# A minibinder against a Stress responsive A/B Barrel Domain

A lone tryptophan sits on a strand of the target, a Stress responsive A/B Barrel Domain, in a site otherwise built largely from helices that mix charged and small hydrophobic side chains.

Target sequence: MIKHIVMWTLKEKAEGASKKENIAKMKAMLESLEDKIEEIKAFEVGVNYNDSKAAHDLLLYSEFEDKDALARYQVHPDHVKVAEFVRAVTEDRAVVDYQL

Starting minibinder, 94 residues: SNMTVAEQAAYAYRRLEAQIRLLEQSIEIARENATPRERAEYERVKREGRRLAAEARVRGREAMRLGPEAPAALERLEDEVRDVHARLMDFMGA

The predicted pose of the binder on its target:
């Protein structure tokens, strides 16, 4: 299994909406992918309750069978649409890909 | 596995080819909302990706002739292709 972990901070305002509104919308859009993309073996979107300086706003935890499945997920048309919105509303992105 | 070196190389070569095809797919994805600066950098990485895809096919065929070293060489080449693919995905934001 490949673990694909992504964290974001969001812009204070983007796409005609506040950070709080965009967090909710981004979470919903990401969660919609689980039923559309068969490569996804596990998928969890977490909104950070912590407001410290080190805190990111949103986390994706995801699992894929292998590196090839992750690559197919990343180019999937539904993922591409969600990614466009994600880029429009996010300020920073961090990623860790690993397997046990 | 009790795979021979030749079988290991053949498996590694098929993996490399699959990853090259995925890189080529990612190159074709349009990005519509980038700033001019982000667009220029994205186009630069796309050009690198196209160059690497062509080179990787040639280098992959050459690596198949390395005997015992072929599986490792193919794996390293696959890693190069995956790296450029990952950099392109960074522009997608998810």
């Amino acid at each position: 299994m490949i673990k694909h972990i992504v964290m974001w901070t969001l812009k204070e305002k983007a796409e005609g909406a506040s950070k709080k509104e965009n967090i909710a919308k981004m979470k919903a859009m990401l969660e919609s992918l689980e039923d559309k993309i068969e490569e996804i073996k596990a998928f969890e979107v977490g909104v950070n309750y912590n407001d410290s300086k080190a805190a990111h706003d949103l986390l994706l935890y995801s699992e894929f069978e292998d590196k090839d499945a992750l690559a197919r997920y990343q180019v999937h048309p539904d993922h591409v649409k969600v990614a466009e919105f994600v880029r429009a509303v996010t300020e920073d992105r961090a990623v860790v890909d690993y397997q046990l | 596995s009790n795979m021979t070196v030749a079988e290991q190389a053949a498996y590694a070569y098929r993996r490399l080819e699959a990853q090259i095809r995925l890189l080529e797919q990612s190159i074709e994805i349009a990005r519509e909302n980038a700033t001019p600066r982000e667009r220029a950098e994205y186009e630069r990485v796309k050009r690198e990706g196209r160059r690497l895809a062509a080179e990787a096919r040639v280098r992959g065929r050459e690596a198949m002739r390395l005997g015992p070293e072929a599986p490792a060489a193919l794996e390293r080449l696959e890693d190069e292709v995956r790296d450029v693919h990952a950099r392109l995905m960074d522009f997608m934001g998810a």

All structures and outcomes here are computed predictions, unchecked by experiment. Each step makes one or more swaps in the binder and is compared with the reference, the best design so far. Swaps carry forward only when they yield a new reference.

## The binder's tail and flanking helices

Step 1. Binder Gly93, in the tail loop, makes a backbone hydrogen bond to target Trp8. What does p.Gly93Asn do?

Result: The variant scores below the reference and cannot be placed reliably. The tail may need glycine's small size and flexibility.

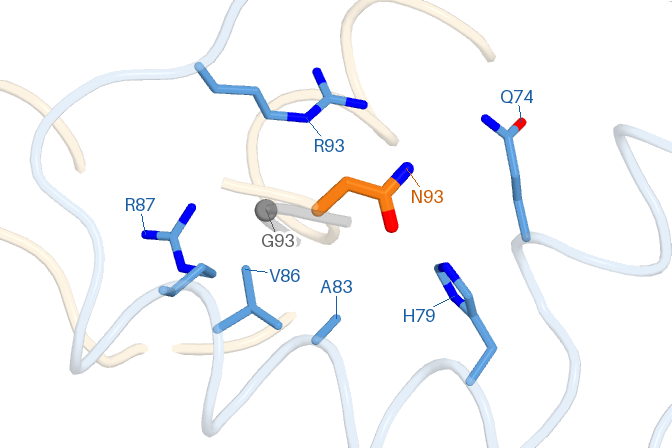
The p.Gly93Asn swap, old side chain gray and new orange, with target Gln74, His79, Ala83, Val86, Arg87 and Arg93 in blue. Each close-up shows one of several predicted models, with close polar atoms joined by dashes; the description keeps to bonds found in a majority of the models.

Step 2. Arg15, on binder helix 1, only grazes target Asp68. How does p.Arg15Ser fare?

Result: The two designs score about level. The variant's placement is uncertain, but arginine probably contributes little here.

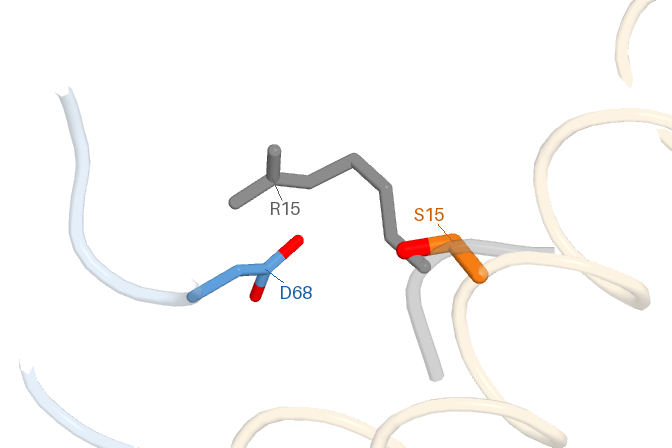
The p.Arg15Ser swap beside target Asp68.

Step 3. Binder Asn33 (helix 1) brushes target Glu84, Arg87 and Ala88. Binder Met92 (helix 3) rests against target Val80 and Ala83, with a backbone hydrogen bond to Arg87. What follows from p.Asn33Gln/p.Met92Gln?

Result: The score hardly moves. No dependable structure emerges, and the two effects cannot be separated.

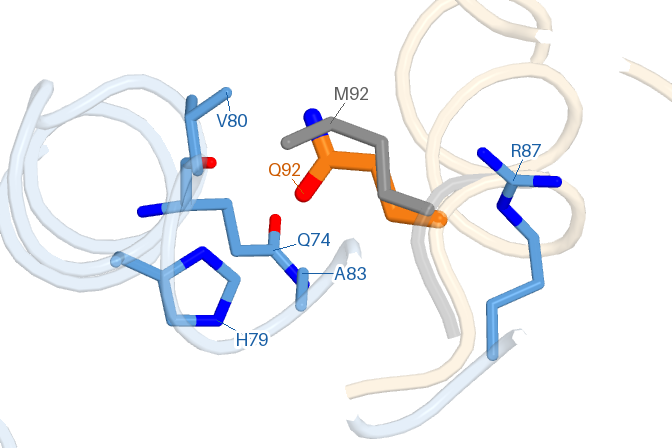
The p.Met92Gln swap with target Gln74, His79, Val80, Ala83 and Arg87.

Step 4. Asp90, on binder helix 3, forms a salt bridge with target Arg93. How does p.Asp90Glu compare?

Result: It is inferior by the score, and its position on the target is unresolved. Since the charge is unchanged, the extra length is the likely cause.

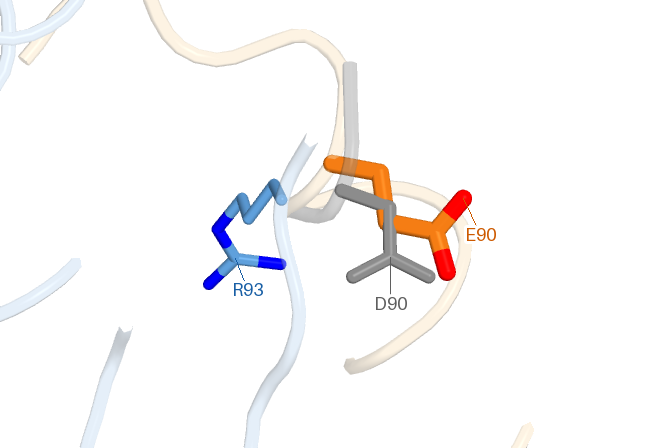
The p.Asp90Glu variant overlaid on the earlier design's pose, with target Arg93.

Step 5. Binder Met92 still lies against target Val80 and Ala83. What happens with p.Met92Val?

Result: It roughly ties with the reference. Valine only skims target Ala83 and Arg87. Elsewhere, binder Glu38 pairs with target Arg87, binder Arg31 leaves that like charge, and binder His85 hydrogen-bonds to target Gln74, perhaps offsetting the lost packing.

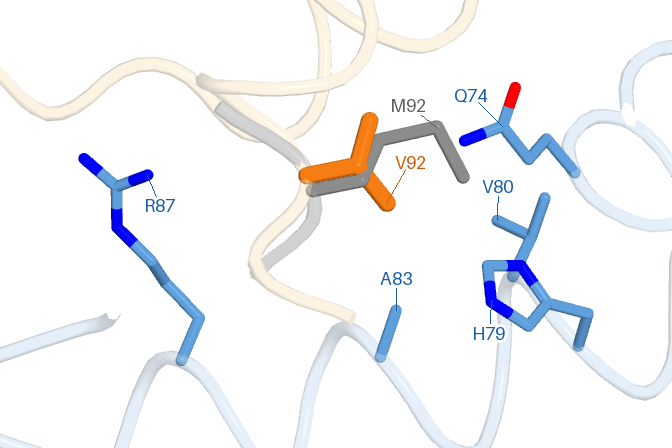
The p.Met92Val swap with target Gln74, His79, Val80, Ala83 and Arg87.

Step 6. Ile29, on binder helix 1, nestles against target Val75 and Val80. What is the effect of p.Ile29Phe?

Result: Phenylalanine scores below isoleucine. No reliable arrangement is predicted, but a rigid ring may be too bulky for this valine patch.

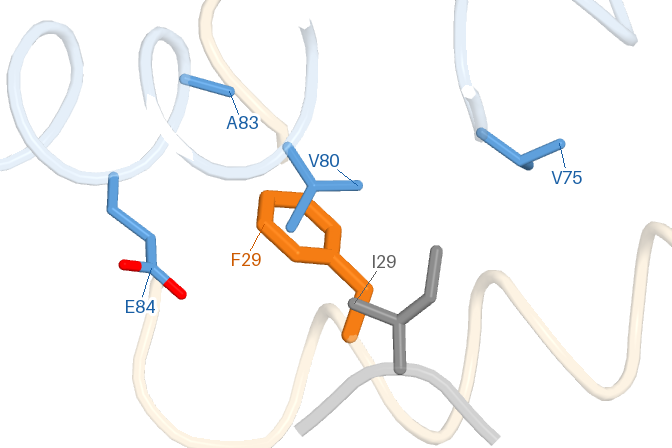
The p.Ile29Phe swap with target Val75, Val80, Ala83 and Glu84.

Step 7. Phe91, on binder helix 3, has only glancing contact with target Arg87. Where does p.Phe91Asp land?

Result: It scores below the reference, with no clear docking. Although an acid could pair with arginine, losing a large hydrophobic side chain may unsettle the binder's own fold.

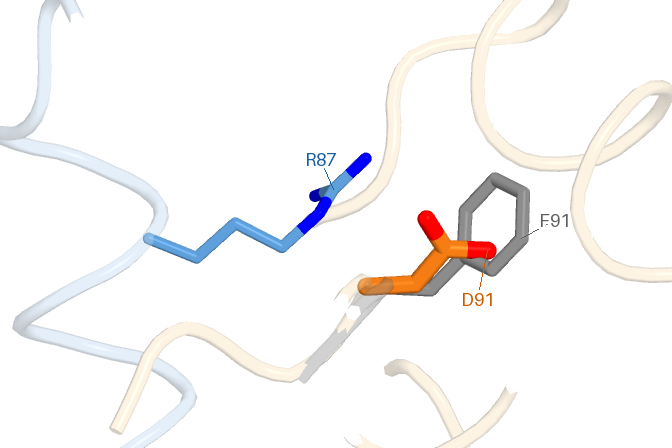
The p.Phe91Asp swap beside target Arg87.

## Helix 3 and the tail, from target Lys67 to Arg93

Step 8. Binder Arg82, on helix 3, lies along target Lys67 and forms a salt bridge with Asp68. What does p.Arg82Tyr bring?

Result: The variant scores far above the reference and replaces it. Tyrosine gives up the salt bridge but still covers target Lys67, plausibly because a neutral ring suits lysine's carbon chain without repelling its charge. Binder Asp79 and Glu38 gain salt bridges to target Lys67 and Arg87, respectively, while binder Arg31 leaves Arg87.

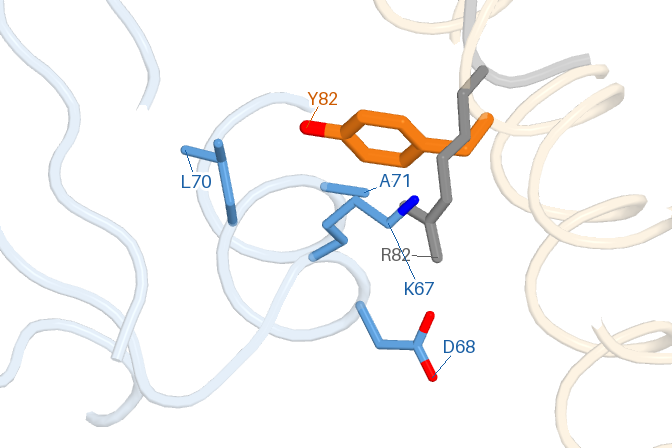
The p.Arg82Tyr swap with target Lys67, Asp68, Leu70 and Ala71.

Step 9. Ala86, on binder helix 3, has no consistent partner on the target. How does p.Ala86Gln fare?

Result: Superior by the score, it becomes the reference. Glutamine hydrogen-bonds to target Gln74, apparently spanning a gap that alanine cannot. The gain comes despite the loss of binder Glu38's salt bridge.

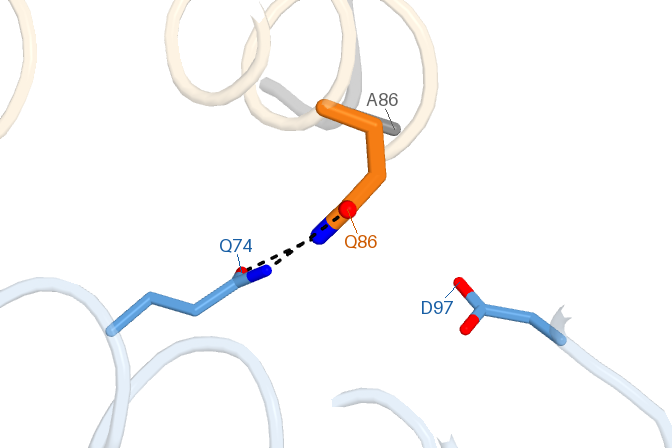
The p.Ala86Gln swap with target Gln74 and Asp97.

Step 10. One turn along, binder Met89 leans on target Gln74. What comes of p.Met89His?

Result: This design scores below the reference. Histidine still meets target Gln74, but binder His85 loses its hydrogen bond there, suggesting that the ring disturbs its neighbour.

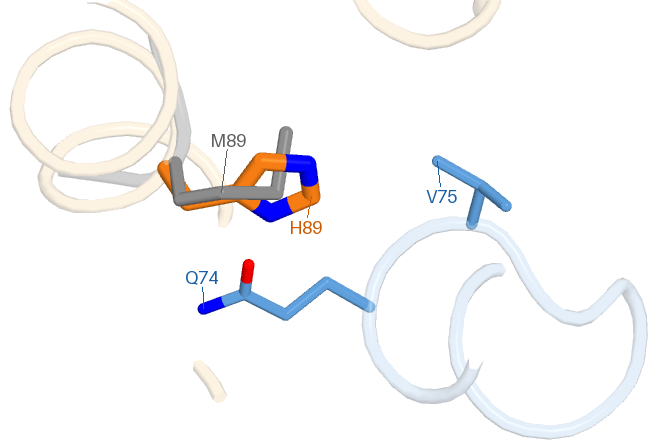
The p.Met89His swap with target Gln74 and Val75.

Step 11. The binder's last residue, Ala94, tucks against target Ala83 and Val86. How does p.Ala94Trp compare?

Result: By the score, tryptophan is inferior. It is modelled deep among target residues including Trp8, Leu30, Leu60 and Val82, with hydrogen bonds to Tyr73 and His79. These contacts do not explain the drop, though intruding on the target's core may carry a cost.

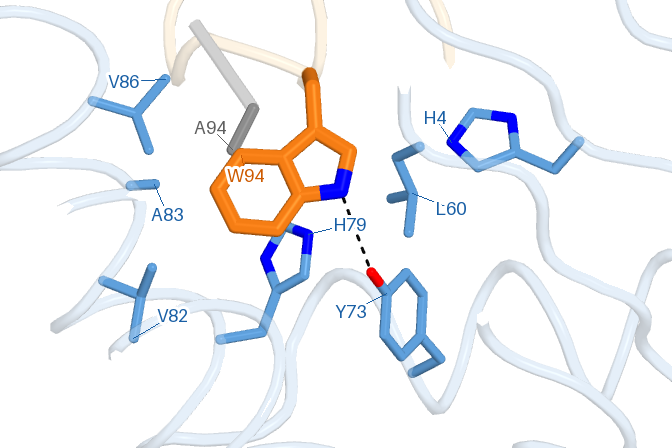
The p.Ala94Trp swap with target His4, Leu60, Tyr73, His79, Val82, Ala83 and Val86.

Step 12. Binder Asp90 keeps its salt bridge to target Arg93 in the current reference. What does p.Asp90Glu do in this setting?

Result: Glutamate again scores below aspartate. It scarcely engages target Arg93, so the pairing seems to depend on the shorter side chain.

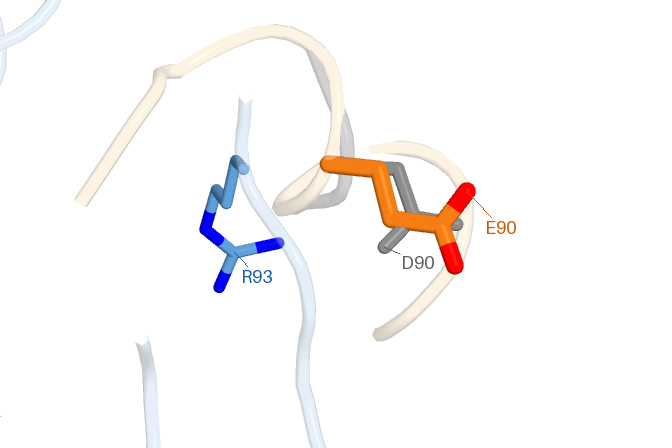
The p.Asp90Glu swap beside target Arg93.

Step 13. Binder Tyr82 covers target Lys67. What happens with p.Tyr82Gln?

Result: The score falls far below the reference's. Glutamine holds no lasting target contact. It is neutral too, so tyrosine's advantage probably involves ring packing beyond the removal of a positive charge.

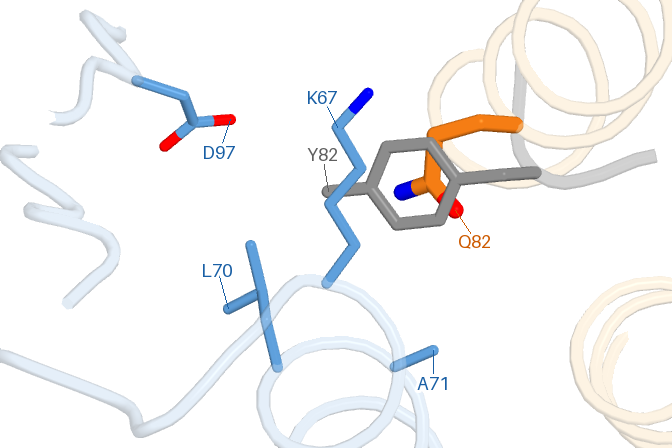
The p.Tyr82Gln swap with target Lys67, Leu70, Ala71 and Asp97.

Step 14. His85, on binder helix 3, sits over target Ala71 and hydrogen-bonds to Gln74. Where does p.His85Tyr land?

Result: It is far inferior by the score, and the complex is poorly defined. The larger ring likely cannot reproduce histidine's close fit and hydrogen bond.

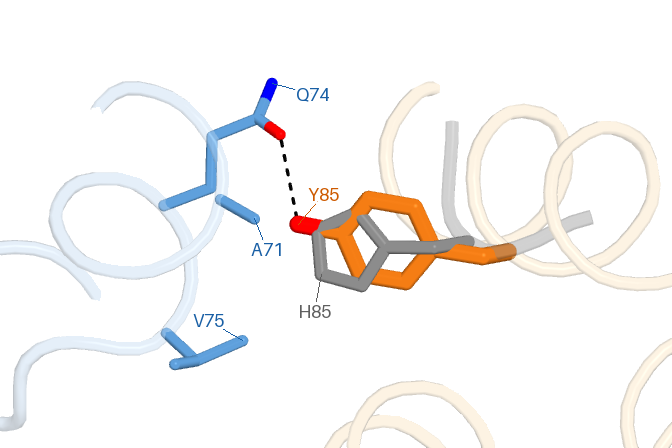
The p.His85Tyr swap with target Ala71, Gln74 and Val75.

## Helices 1 and 3 across the target's helical face

Step 15. Leu22, on binder helix 1, presses against target Ala71 and Arg72. What follows from p.Leu22Gln?

Result: The variant scores far below the reference. Glutamine touches the same residues, but binder His85 loses its bond to target Gln74. Burying a polar amide where leucine sat is a plausible penalty.

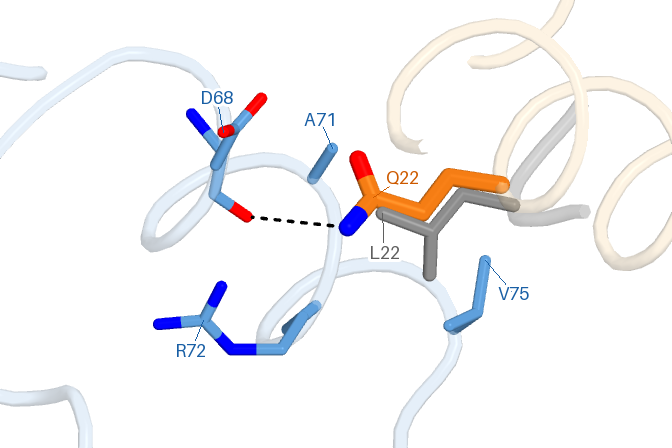
The p.Leu22Gln swap with target Asp68, Ala71, Arg72 and Val75.

Step 16. Binder Asn33, on helix 1, lightly brushes target Arg87 and Ala88. What is the effect of p.Asn33Leu?

Result: Leucine scores above asparagine and joins the reference. It settles against target Glu84, probably using the nonpolar stretch of that side chain. Binder Glu38 also regains its salt bridge to target Arg87, displacing the like-charged binder Arg31, which had returned in step 9.

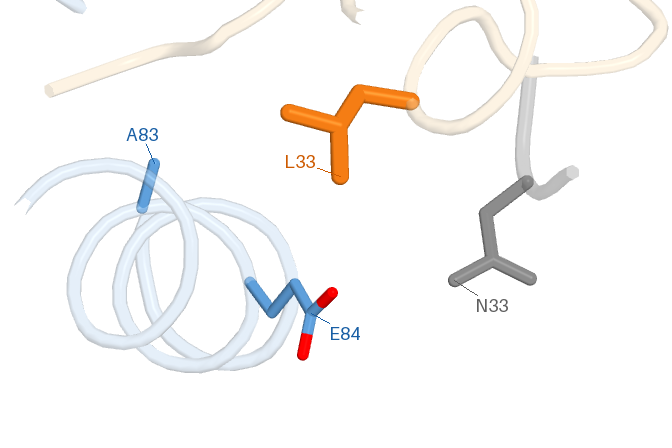
The p.Asn33Leu swap, with the old binder overlaid on the new pose, near target Ala83 and Glu84.

Step 17. On binder helix 3, Met89 contacts target Gln74, and Met92 contacts target Val80 and Ala83. How does p.Met89Gln/p.Met92Val fare?

Result: The pair is superior by the score, and both swaps are kept. Glutamine stays against target Gln74, valine grazes target His79, Ala83 and Arg87, and binder Asp90 gains a backbone hydrogen bond to target Arg87. Valine alone makes little difference in step 5, but against another reference, so neither swap can take sole credit.

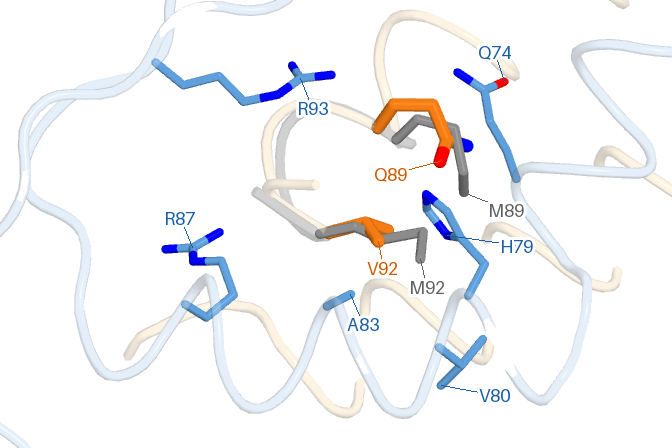
The p.Met89Gln/p.Met92Val swaps with target Gln74, His79, Val80, Ala83, Arg87 and Arg93.

## The whole interface

The best design carries p.Asn33Leu/p.Arg82Tyr/p.Ala86Gln/p.Met89Gln/p.Met92Val. It scores far above the start, and its interface is predicted with confidence.

Final sequence: SNMTVAEQAAYAYRRLEAQIRLLEQSIEIARELATPRERAEYERVKREGRRLAAEARVRGREAMRLGPEAPAALERLEDEVYDVHQRLQDFVGA

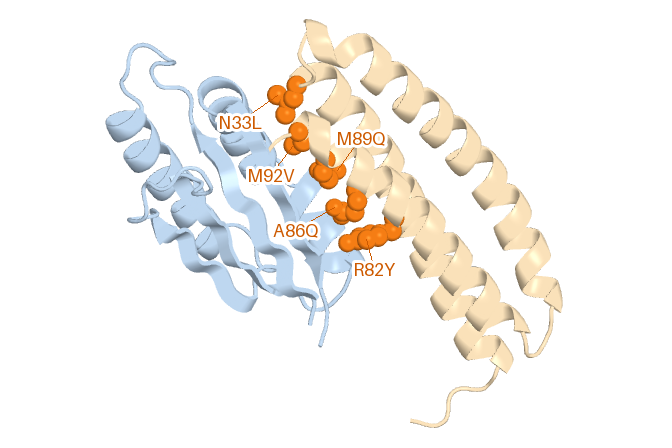
The final complex, target pale blue and binder pale orange, with side chains that differ from the start as orange spheres.

On binder helix 1, the predictions favor aliphatic side chains: Leu22 against target Ala71, Arg72 and Val75, Ile29 against target Val75 and Val80, and Leu33 against target Glu84.

On helix 3, they favor aromatic Tyr82 over target Lys67, hydrogen bonds from binder His85 and Gln86 to target Gln74, and the short acid Asp90 opposite target Arg93. Binder Gln89 and Val92 are favored as a pair, although position 92 appears tolerant. The tail does best staying small, with binder Gly93 bonding through the backbone to target Trp8 and binder Ala94 resting on target Ala83 and Val86.

The predictions disfavor polar amides at binder positions 22, 82 and 93, added ring bulk at 29, 85, 89 and 94, a longer acid at 90, and aspartate in place of Phe91.